# Nanobody substitutions at the surface of a bacterial ester cyclase

The target, an ester cyclase from Mucilaginibacter: MNNTNKDFIIRWFTEVWNNSNPAVMDEMLHPDVKVHGVGETFTGSHLFKDFYDDFRKVYSNLKFDIEKMISEGDEIAALVNVFGIHTATGKEVHFSGVTIAKIEDGVLTSGWNYFDFLGLSKQVGNLEPEQLRK

The starting nanobody: QVQLQESGGGLVQAGGSLRLSCAASGSSRSFNRMGWYRQAPGKQRELVAHSTSDGSTNYADSVKGRFTISRDNAKNTVYLQMNSLKPEDTAVYYCNARRDYGNFGSFDYWGQGTQVTVSS

A model of the two together, with the target as the first chain:
């Protein structure tokens, strides 16, 4: 029964993202976690924390709502709806995607993240002014 | 939390030189791009120079040949050597650091700025 994997991923989104509790990452992420789908693949929980901080600087009032979960073995896939506010403009945003997590010995060792980031970017229209690009 | 700390600004005579430094702290991840922008009173912030992690550099036309950007990736630090300074170089100089996450987009950090004043 993969209810432990479901409880893990629910806790992950609830605590880390919805409750803005990044300290839980030290408990839930393997130090050498491999992360896919957020730019180039990287290894290290400290690098994921950098991504988390980057993302939360730009988007506030985040809510991750799990729509569906499918678990098999040591892996779980979660279909997630994300709601938030683009901090600089105050615009409400929403987008969806899938996180696949590999959980070994109670910690996340690999994650795959495939979200509609292009759709998110189009909602905010956030391009560098032409004079800054030059 | 990423913080950028500029240093090296000040008052200098025309024809003089200054070297700006900007160190990034609060992050273990390197930046895809680090650079310098400047803003004079009543003017828009403009690019001065940037350097990407692949070693590419880009300079504003007004500073080419006079300014040199360099990076120390191990220290997450970018430098701007400013030679042959002119009164029109007078501005607040801002450090910028950028991370790219593929189609997810780019995220910029900005320093507080350091004043450079070039007197005649």
């Amino acid at each position: 029964m993969n209810n432990t994997n479901k409880d893990f991923i629910i806790r992950w989104f609830t605590e880390v993202w919805n409750n803005s509790n990044p300290a839980v990452m030290d408990e839930m992420l393997h130090p050498d976690v491999k992360v896919h789908g957020v730019g180039e693949t990287f290894t290290g929980s400290h690098l994921f924390k950098d991504f988390y901080d980057d993302f939360r600087k730009v988007y506030s009032n985040l809510k991750f709502d799990i729509e569906k979960m499918i678990s098999e073995g040591d892996e779980i896939a979660a279909l997630v709806n994300v709601f938030g506010i683009h901090t600089a403009t105050g615009k409400e945003v929403h987008f969806s995607g899938v996180t696949i997590a590999k959980i070994e010995d109670g910690v996340l060792t690999s994650g795959w993240n495939y979200f509609d980031f292009l759709g998110l970017s189009k909602q905010v229209g956030n391009l560098e002014p032409e004079q800054l690009r030059k | 939390q990423v913080q950028l700390q500029e240093s090296g600004g000040g008052l200098v005579q025309a024809g003089g030189s200054l070297r700006l430094s900007c160190a990034a702290s609060g992050s273990s991840r390197s930046f895809n791009r680090m650079g310098w922008y400047r803003q004079a009173p009543g003017k828009q912030r403009e690019l001065v120079a940037h350097s990407t992690s692949d070693g590419s550099t880009n300079y504003a036309d007004s500073v080419k040949g006079r300014f040199t950007i360099s990076r120390d990736n191990a220290k997450n630090t970018v430098y701007l050597q400013m030679n042959s300074l002119k009164p029109e170089d007078t501005a607040v100089y801002y450090c910028n650091a950028r991370r790219d996450y593929g189609n997810f987009g780019s995220f910029d950090y900005w320093g507080q700025g350091t004043q450079v004043t070039v007197s005649s």

The site is largely helical. Target residues Phe51, Phe55, Val58 and Phe117 offer hydrophobic surface, bordered by the charged Asp50, Asp54 and Lys57 and a loop bearing Val38 and Gly39. The nanobody approaches mainly through its CDR1 and CDR3 loops.

All structures and binding effects here are computed predictions, not experimental findings. Numbering runs sequentially along each chain, without an antibody scheme. Substitutions are always in the nanobody, and each variant is built on and compared with the template, the best design so far.

## CDR1 and target Asp50

Is the p.Ser27Gly + p.Arg29Met variant a weaker or stronger partner for the target? Stronger, the prediction says. Gly27 gives up serine's hydrogen bond to target Asp50. As the pose shifts, Met29 keeps arginine's packing against target Leu47 and Asp50, reaches Phe42, and hydrogen-bonds to Asp50 through its backbone. A flexible glycine may help the loop settle, though neither substitution is tested alone. Both enter the template.

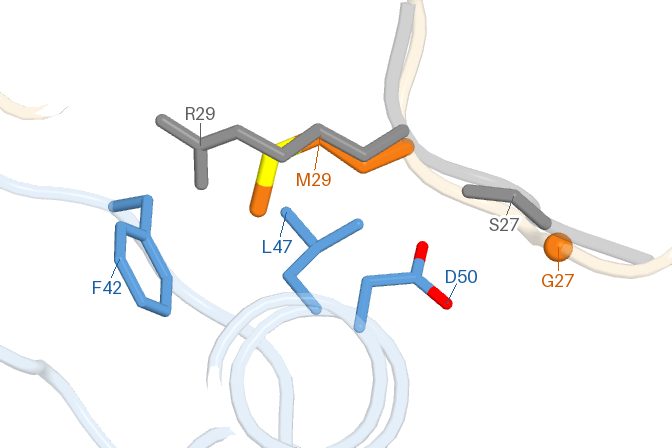
The p.Arg29Met and p.Ser27Gly substitutions near target Phe42, Leu47 and Asp50, with old side chains gray, new ones orange and target residues blue. Throughout, dashed lines are the polar contacts of just the one model drawn; a bond that most other predictions lack is treated as absent in the text.

Up, down or flat: where does p.Met29Arg + p.Asn58Asp take predicted binding? Roughly flat, so the template stays. The restored Arg29 keeps methionine's contacts and adds a hydrogen bond to the backbone of target Leu47, but the pose shifts and nanobody Arg99 loses its salt bridge to target Asp50. CDR2 position 58 makes no steady contact either way. Position 29 seems to accept either long side chain, so methionine may not explain the earlier gain.

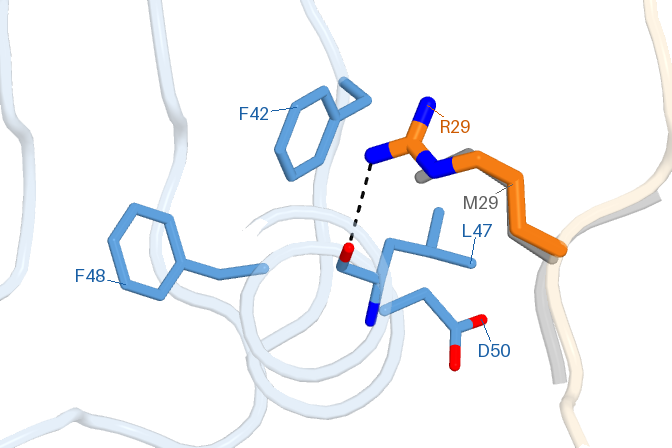
The p.Met29Arg substitution beside target Phe42, Leu47, Phe48 and Asp50.

## CDR3 and the aromatic patch

Is p.Arg98His + p.Tyr101Thr an upgrade? No, a large predicted downgrade, with no reliable placement on the target. In the template, Arg98 only grazes target Arg133. Tyr101, however, packs against target Val38, Phe51 and Asp54, hydrogen-bonds to Asp54, and pairs backbones with Gly39. Threonine has a hydroxyl but lacks the ring and its reach, making it the likelier cause.

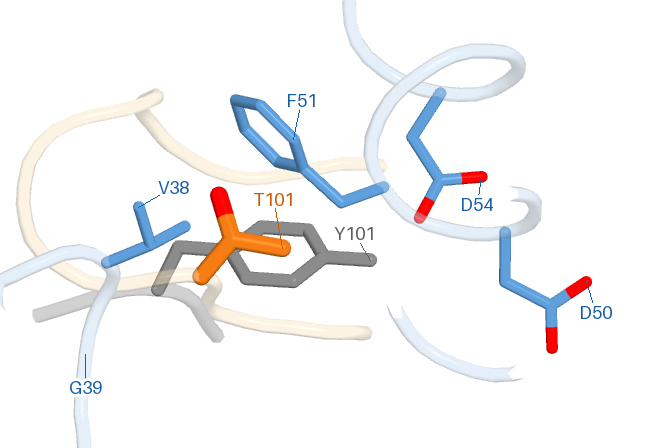
The p.Tyr101Thr variant laid onto the template's pose, near target Val38, Gly39, Phe51 and Asp54.

What does p.Ser28Ala + p.Phe104Leu do to predicted affinity? It raises it greatly. Ala28 loses serine's packing on target His46 but retains the backbone hydrogen bond to Asp50. Leu104 meets the same target residues as phenylalanine: Phe51, Phe55 and Phe117. The pose shifts, and nanobody Asn103 now packs against target Leu118 and makes a backbone hydrogen bond to Ser121. The smaller leucine may let CDR3 seat more closely, although Ala28 could contribute. Both are carried forward.

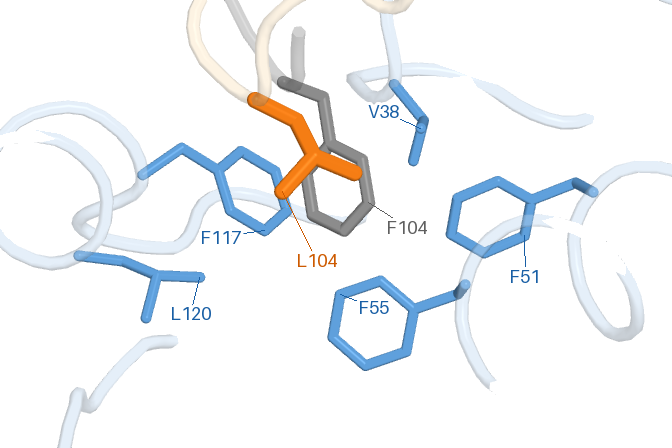
The p.Phe104Leu substitution among target Val38, Phe51, Phe55, Phe117 and Leu120.

Does p.Arg99Gly + p.Tyr101Ser make a weaker or stronger partner? Far weaker, by prediction, and no dependable pose emerges. The template's Arg99 forms salt bridges with target Asp50 and Asp54, which glycine cannot do, and serine cannot cover the surface that Tyr101 does. Either loss could be decisive.

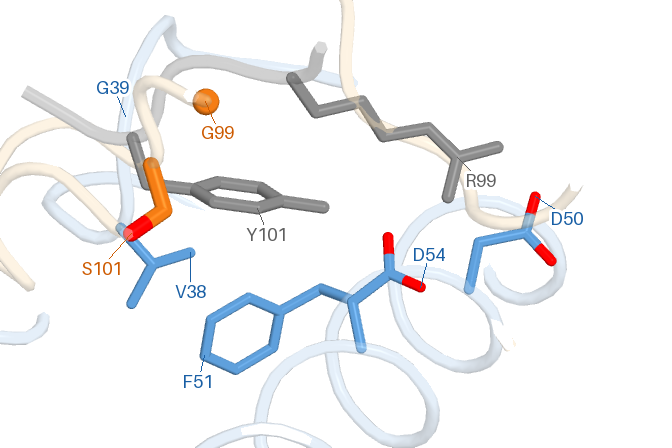
The p.Tyr101Ser and p.Arg99Gly substitutions near target Val38, Gly39, Asp50, Phe51 and Asp54.

Does modelled binding go up, go down or stay flat with p.Arg98Gly + p.Leu104Ile? Down. Position 98 has no steady contact before or after. Ile104 keeps leucine's three aromatic partners and adds target Val38, yet nanobody Asn103 loses its hold on target Leu118 and Ser121. Isoleucine's branching next to the backbone, or the looseness of Gly98, may alter the loop's shape.

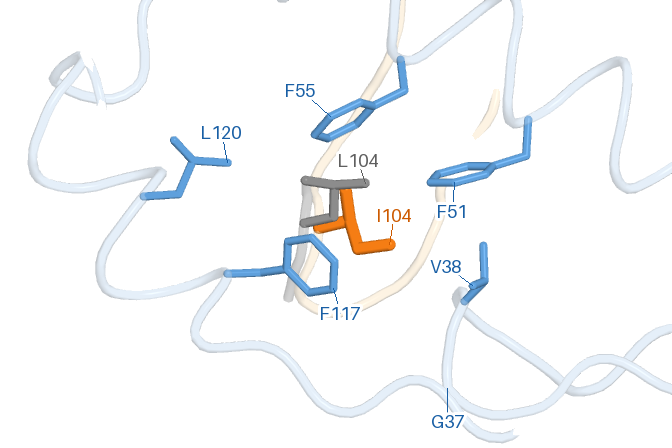
The p.Leu104Ile substitution among target Val38, Phe51, Phe55, Phe117 and Leu120.

Is p.Arg99Ser + p.Tyr109Glu an upgrade? No, it is predicted to be a steep downgrade. Ser99 loses arginine's salt bridges and scarcely reaches target Asp54. Glu109 gains a salt bridge to target Lys57 but gives up tyrosine's packing and its hydrogen bond to Asp54. In the shifted pose, nanobody Asn103 gains target Phe117, while Ala28 and Met29 lose contacts. Trading a positive charge for a negative one probably suits this acidic stretch poorly.

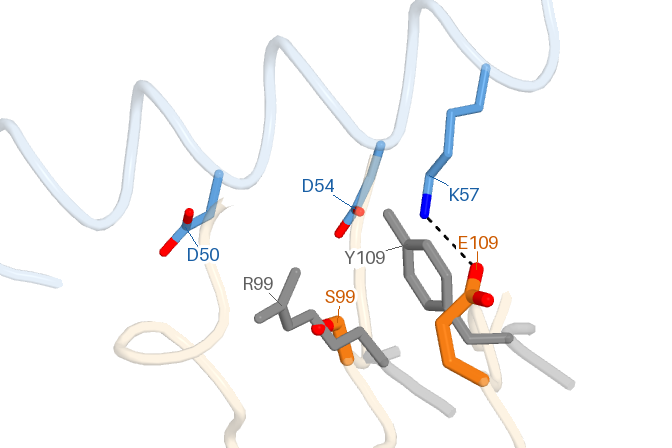
The p.Tyr109Glu and p.Arg99Ser substitutions beside target Asp50, Asp54 and Lys57.

What happens to computed affinity with p.His50Phe + p.Tyr101Phe? It falls sharply. Nanobody position 50, in CDR2, makes no steady contact in either form. Phe101 still packs on target Phe51 and Asp54, but moves from Val38 toward Phe55 and Val58 and loses the hydrogen bonds to Asp54 and Gly39. With this shift, nanobody Met29 leaves target Phe42 and Leu47. Tyrosine's hydroxyl may hold the ring in register, though an indirect effect of Phe50 remains possible.

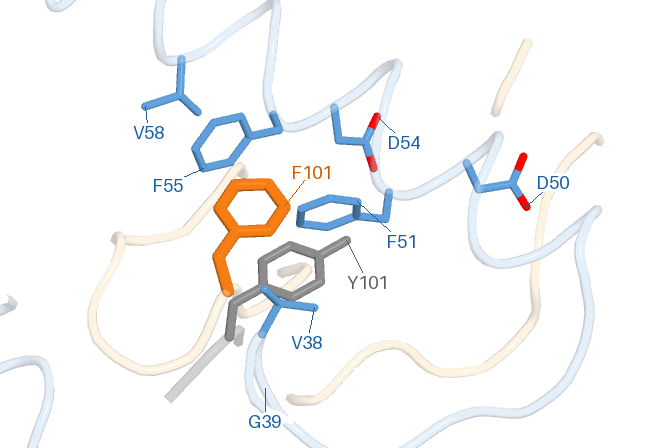
The p.Tyr101Phe substitution among target Val38, Gly39, Phe51, Asp54, Phe55 and Val58.

## The flanks of CDR3

Is the p.Asp100Gln + p.Ser106Pro variant a weaker or stronger partner? Stronger, as modelled. Position 100 has no steady contact with either residue, whereas Pro106 packs against target Asn126, where serine made no lasting contact. Proline may also stiffen the loop, and removing a negative charge may help near an acidic surface. The two effects cannot be separated, and both substitutions join the template.

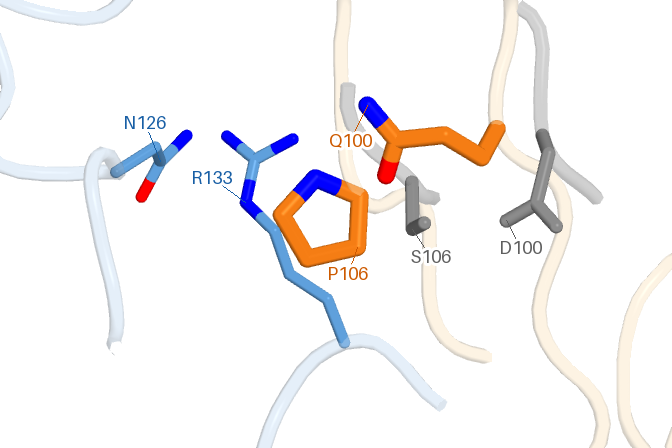
The p.Ser106Pro and p.Asp100Gln substitutions, with target Asn126 and Arg133.

Up, down or flat for p.Leu104Pro + p.Tyr109Arg? Far down in predicted binding, without a credible pose. Proline restricts the backbone and is unlikely to reach the target's phenylalanines as Leu104 does. Arg109 replaces a tyrosine that hydrogen-bonds to target Asp54 and packs on Lys57, and it could repel that lysine.

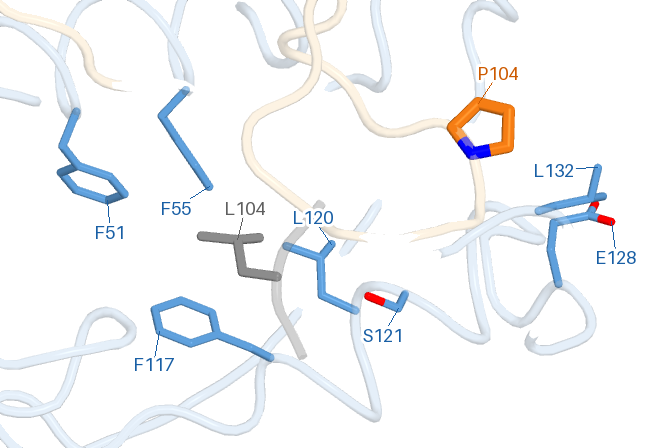
The p.Leu104Pro variant laid onto the template's pose, near target Phe51, Phe55, Phe117 and Leu120.

Is p.His50Glu + p.Arg98Tyr an upgrade? No, a predicted downgrade. Nanobody position 50 still lacks steady contact. Tyr98 packs on target Arg133, where Arg98 only brushed Leu132, but nanobody Arg33 now also lies near target Arg133. Repulsion between those like charges may outweigh the added packing.

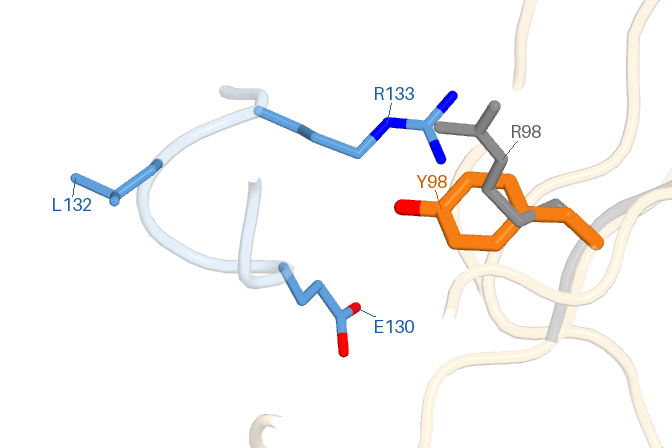
The p.Arg98Tyr substitution beside target Glu130, Leu132 and Arg133.

What does p.Pro106Tyr + p.Phe107Arg do to expected affinity? It reduces it greatly. The nanobody adopts a different pose, with Tyr106 against target Glu130 instead of Asn126. Arg107 forms salt bridges with target Asp50 and Asp54, abandoning phenylalanine's packing on Phe55 and Val58. The new charge pairs apparently cannot replace that hydrophobic fit.

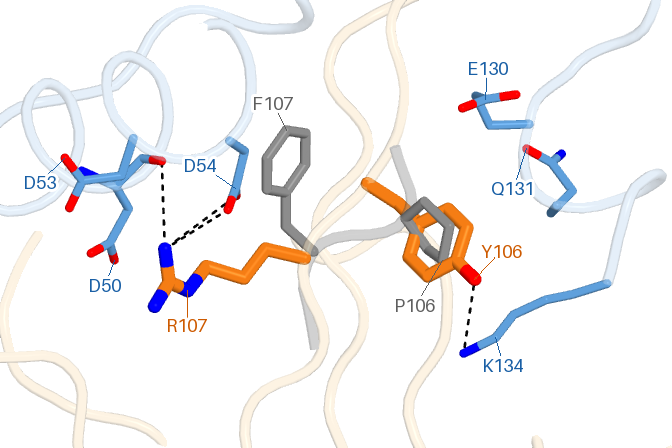
The p.Phe107Arg and p.Pro106Tyr substitutions, with the template laid onto the new pose, near target Asp50, Asp54 and Glu130.

Is p.Leu104Arg + p.Tyr109Arg a weaker or stronger partner? Much weaker, the prediction suggests, with no trustworthy pose. Arg104 would bring a charge to target Phe51, Phe55 and Phe117, where leucine packs, and burying a charge is costly. Arg109 again removes the tyrosine that engages target Asp54 and Lys57, so position 104 cannot take all the blame.

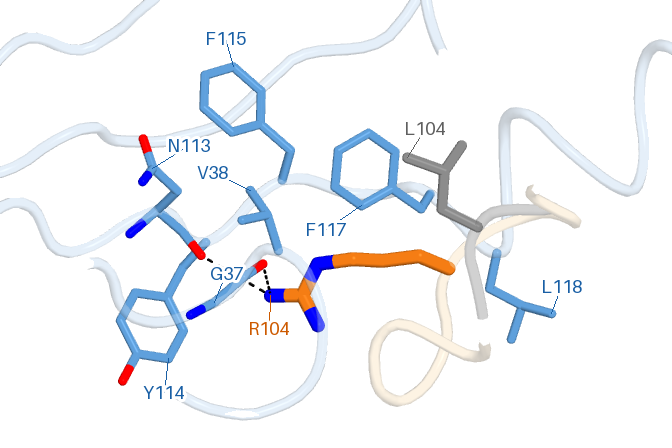
The p.Leu104Arg substitution near target Val38, Tyr114, Phe115, Phe117 and Leu118.

## Across CDR1 and CDR3

Does p.Gly27Pro + p.Tyr101Asn send predicted binding up, down or nowhere? A long way down. In a different pose, Pro27 loses glycine's slight contact with target Asp50. Asn101 merely brushes target Gly39, with none of tyrosine's packing or its hydrogen bond to Asp54. A small polar residue again seems inadequate here, and proline may also constrain CDR1.

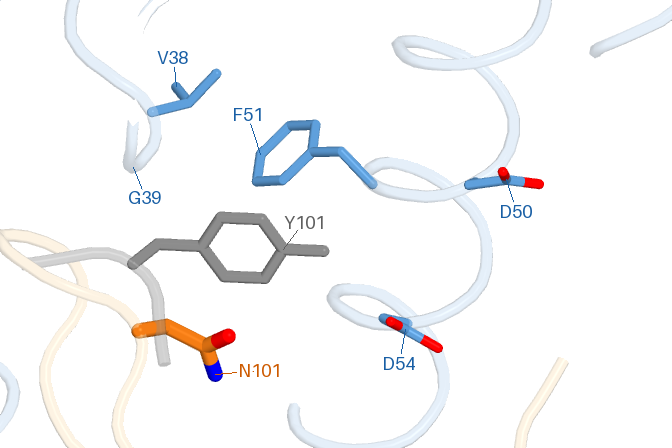
The p.Tyr101Asn substitution near target Val38, Gly39, Phe51 and Asp54.

Is p.Gly27Asp + p.Gly102Ala an upgrade? No, a major downgrade by computation. Asp27 grazes target His46 as well as Asp50, and Ala102, like glycine, only skims target Gly39. Nanobody Tyr37 gains packing on target Gln131, but Ala28 loses its hydrogen bond to target Asp50 and Arg99 its packing on Asp54. These modest changes do not fully explain the drop. Repulsion from Asp50 or lost glycine flexibility may contribute.

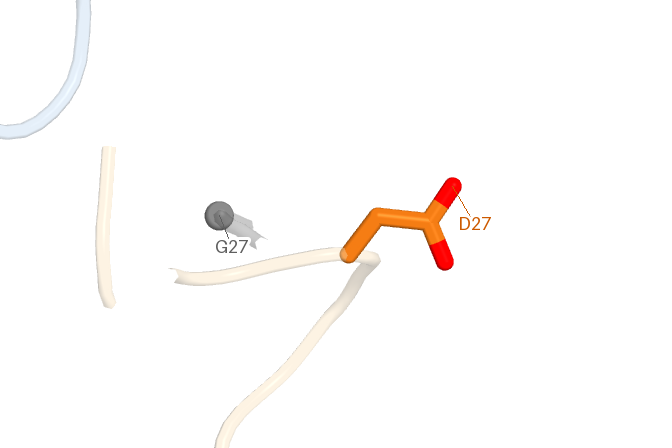
The p.Gly27Asp substitution, with the template laid onto the new pose and no target residue close enough to draw.

What does p.Gln100Ala + p.Phe107Ser do to predicted affinity? It lowers it severely, leaving no convincing pose. Gln100 has no steady contact to lose, whereas Phe107 packs against target Asp54, Phe55 and Val58. Serine is too small and polar to do that job, which points to position 107 as the likelier cause.

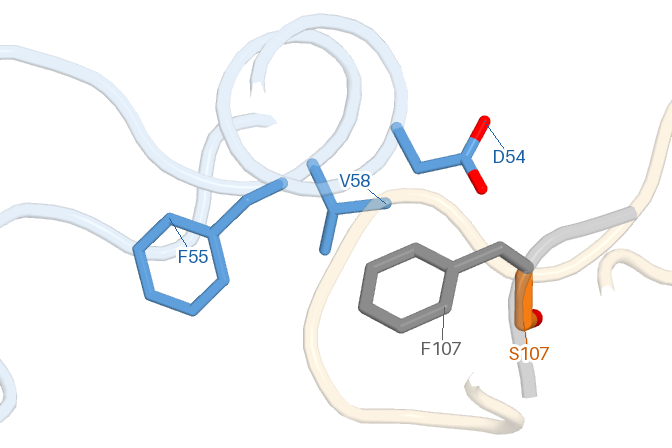
The p.Phe107Ser variant laid onto the template's pose, near target Asp54, Phe55 and Val58.

## What the target favors

The best design carries p.Ser27Gly + p.Ser28Ala + p.Arg29Met + p.Asp100Gln + p.Phe104Leu + p.Ser106Pro. It is predicted to bind far better than the starting nanobody, with a confidently modelled interface.

Its sequence: QVQLQESGGGLVQAGGSLRLSCAASGGAMSFNRMGWYRQAPGKQRELVAHSTSDGSTNYADSVKGRFTISRDNAKNTVYLQMNSLKPEDTAVYYCNARRQYGNLGPFDYWGQGTQVTVSS

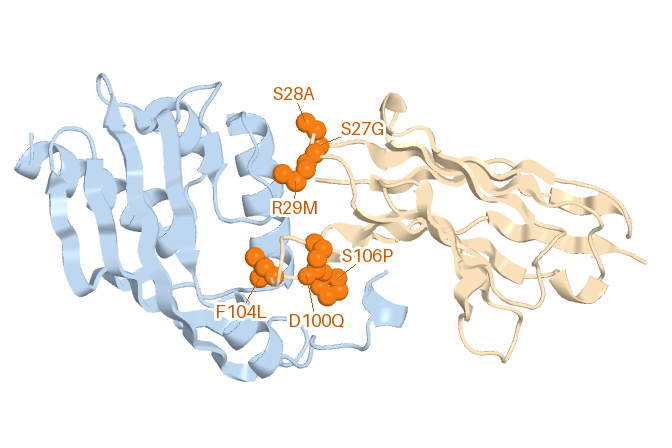
The final complex, with the target pale blue, the nanobody pale orange and side chains that differ from the start as orange spheres.

Because substitutions come in pairs, preferences at single positions remain inferences. The predictions favor a hydrophobic center in CDR3: leucine at 104 against target Phe51, Phe55 and Phe117, and phenylalanine at 107 against target Phe55 and Val58. Tyrosine at 101 supplies both a ring for target Val38 and Phe51 and a hydroxyl for Asp54. Nanobody Arg99 and Tyr109 also engage target Asp54, through a salt bridge and a hydrogen bond respectively.

At the edges, the predictions favor a loop shape that holds nanobody Asn103 against target Leu118 and Ser121, and Pro106 against target Asn126. In CDR1 they favor glycine at 27, backbone hydrogen bonds from 28 and 29 to target Asp50, and a long side chain at 29, methionine or arginine, over target Phe42 and Leu47.

They disfavor variants that put charge at 104 or 107, put proline at 104, shrink 101 or 107, remove the hydroxyl at 101, or replace Arg99, Tyr109 or the template's glycines at 27 and 102. A new contact or salt bridge does not appear to help when it comes at the expense of the central fit.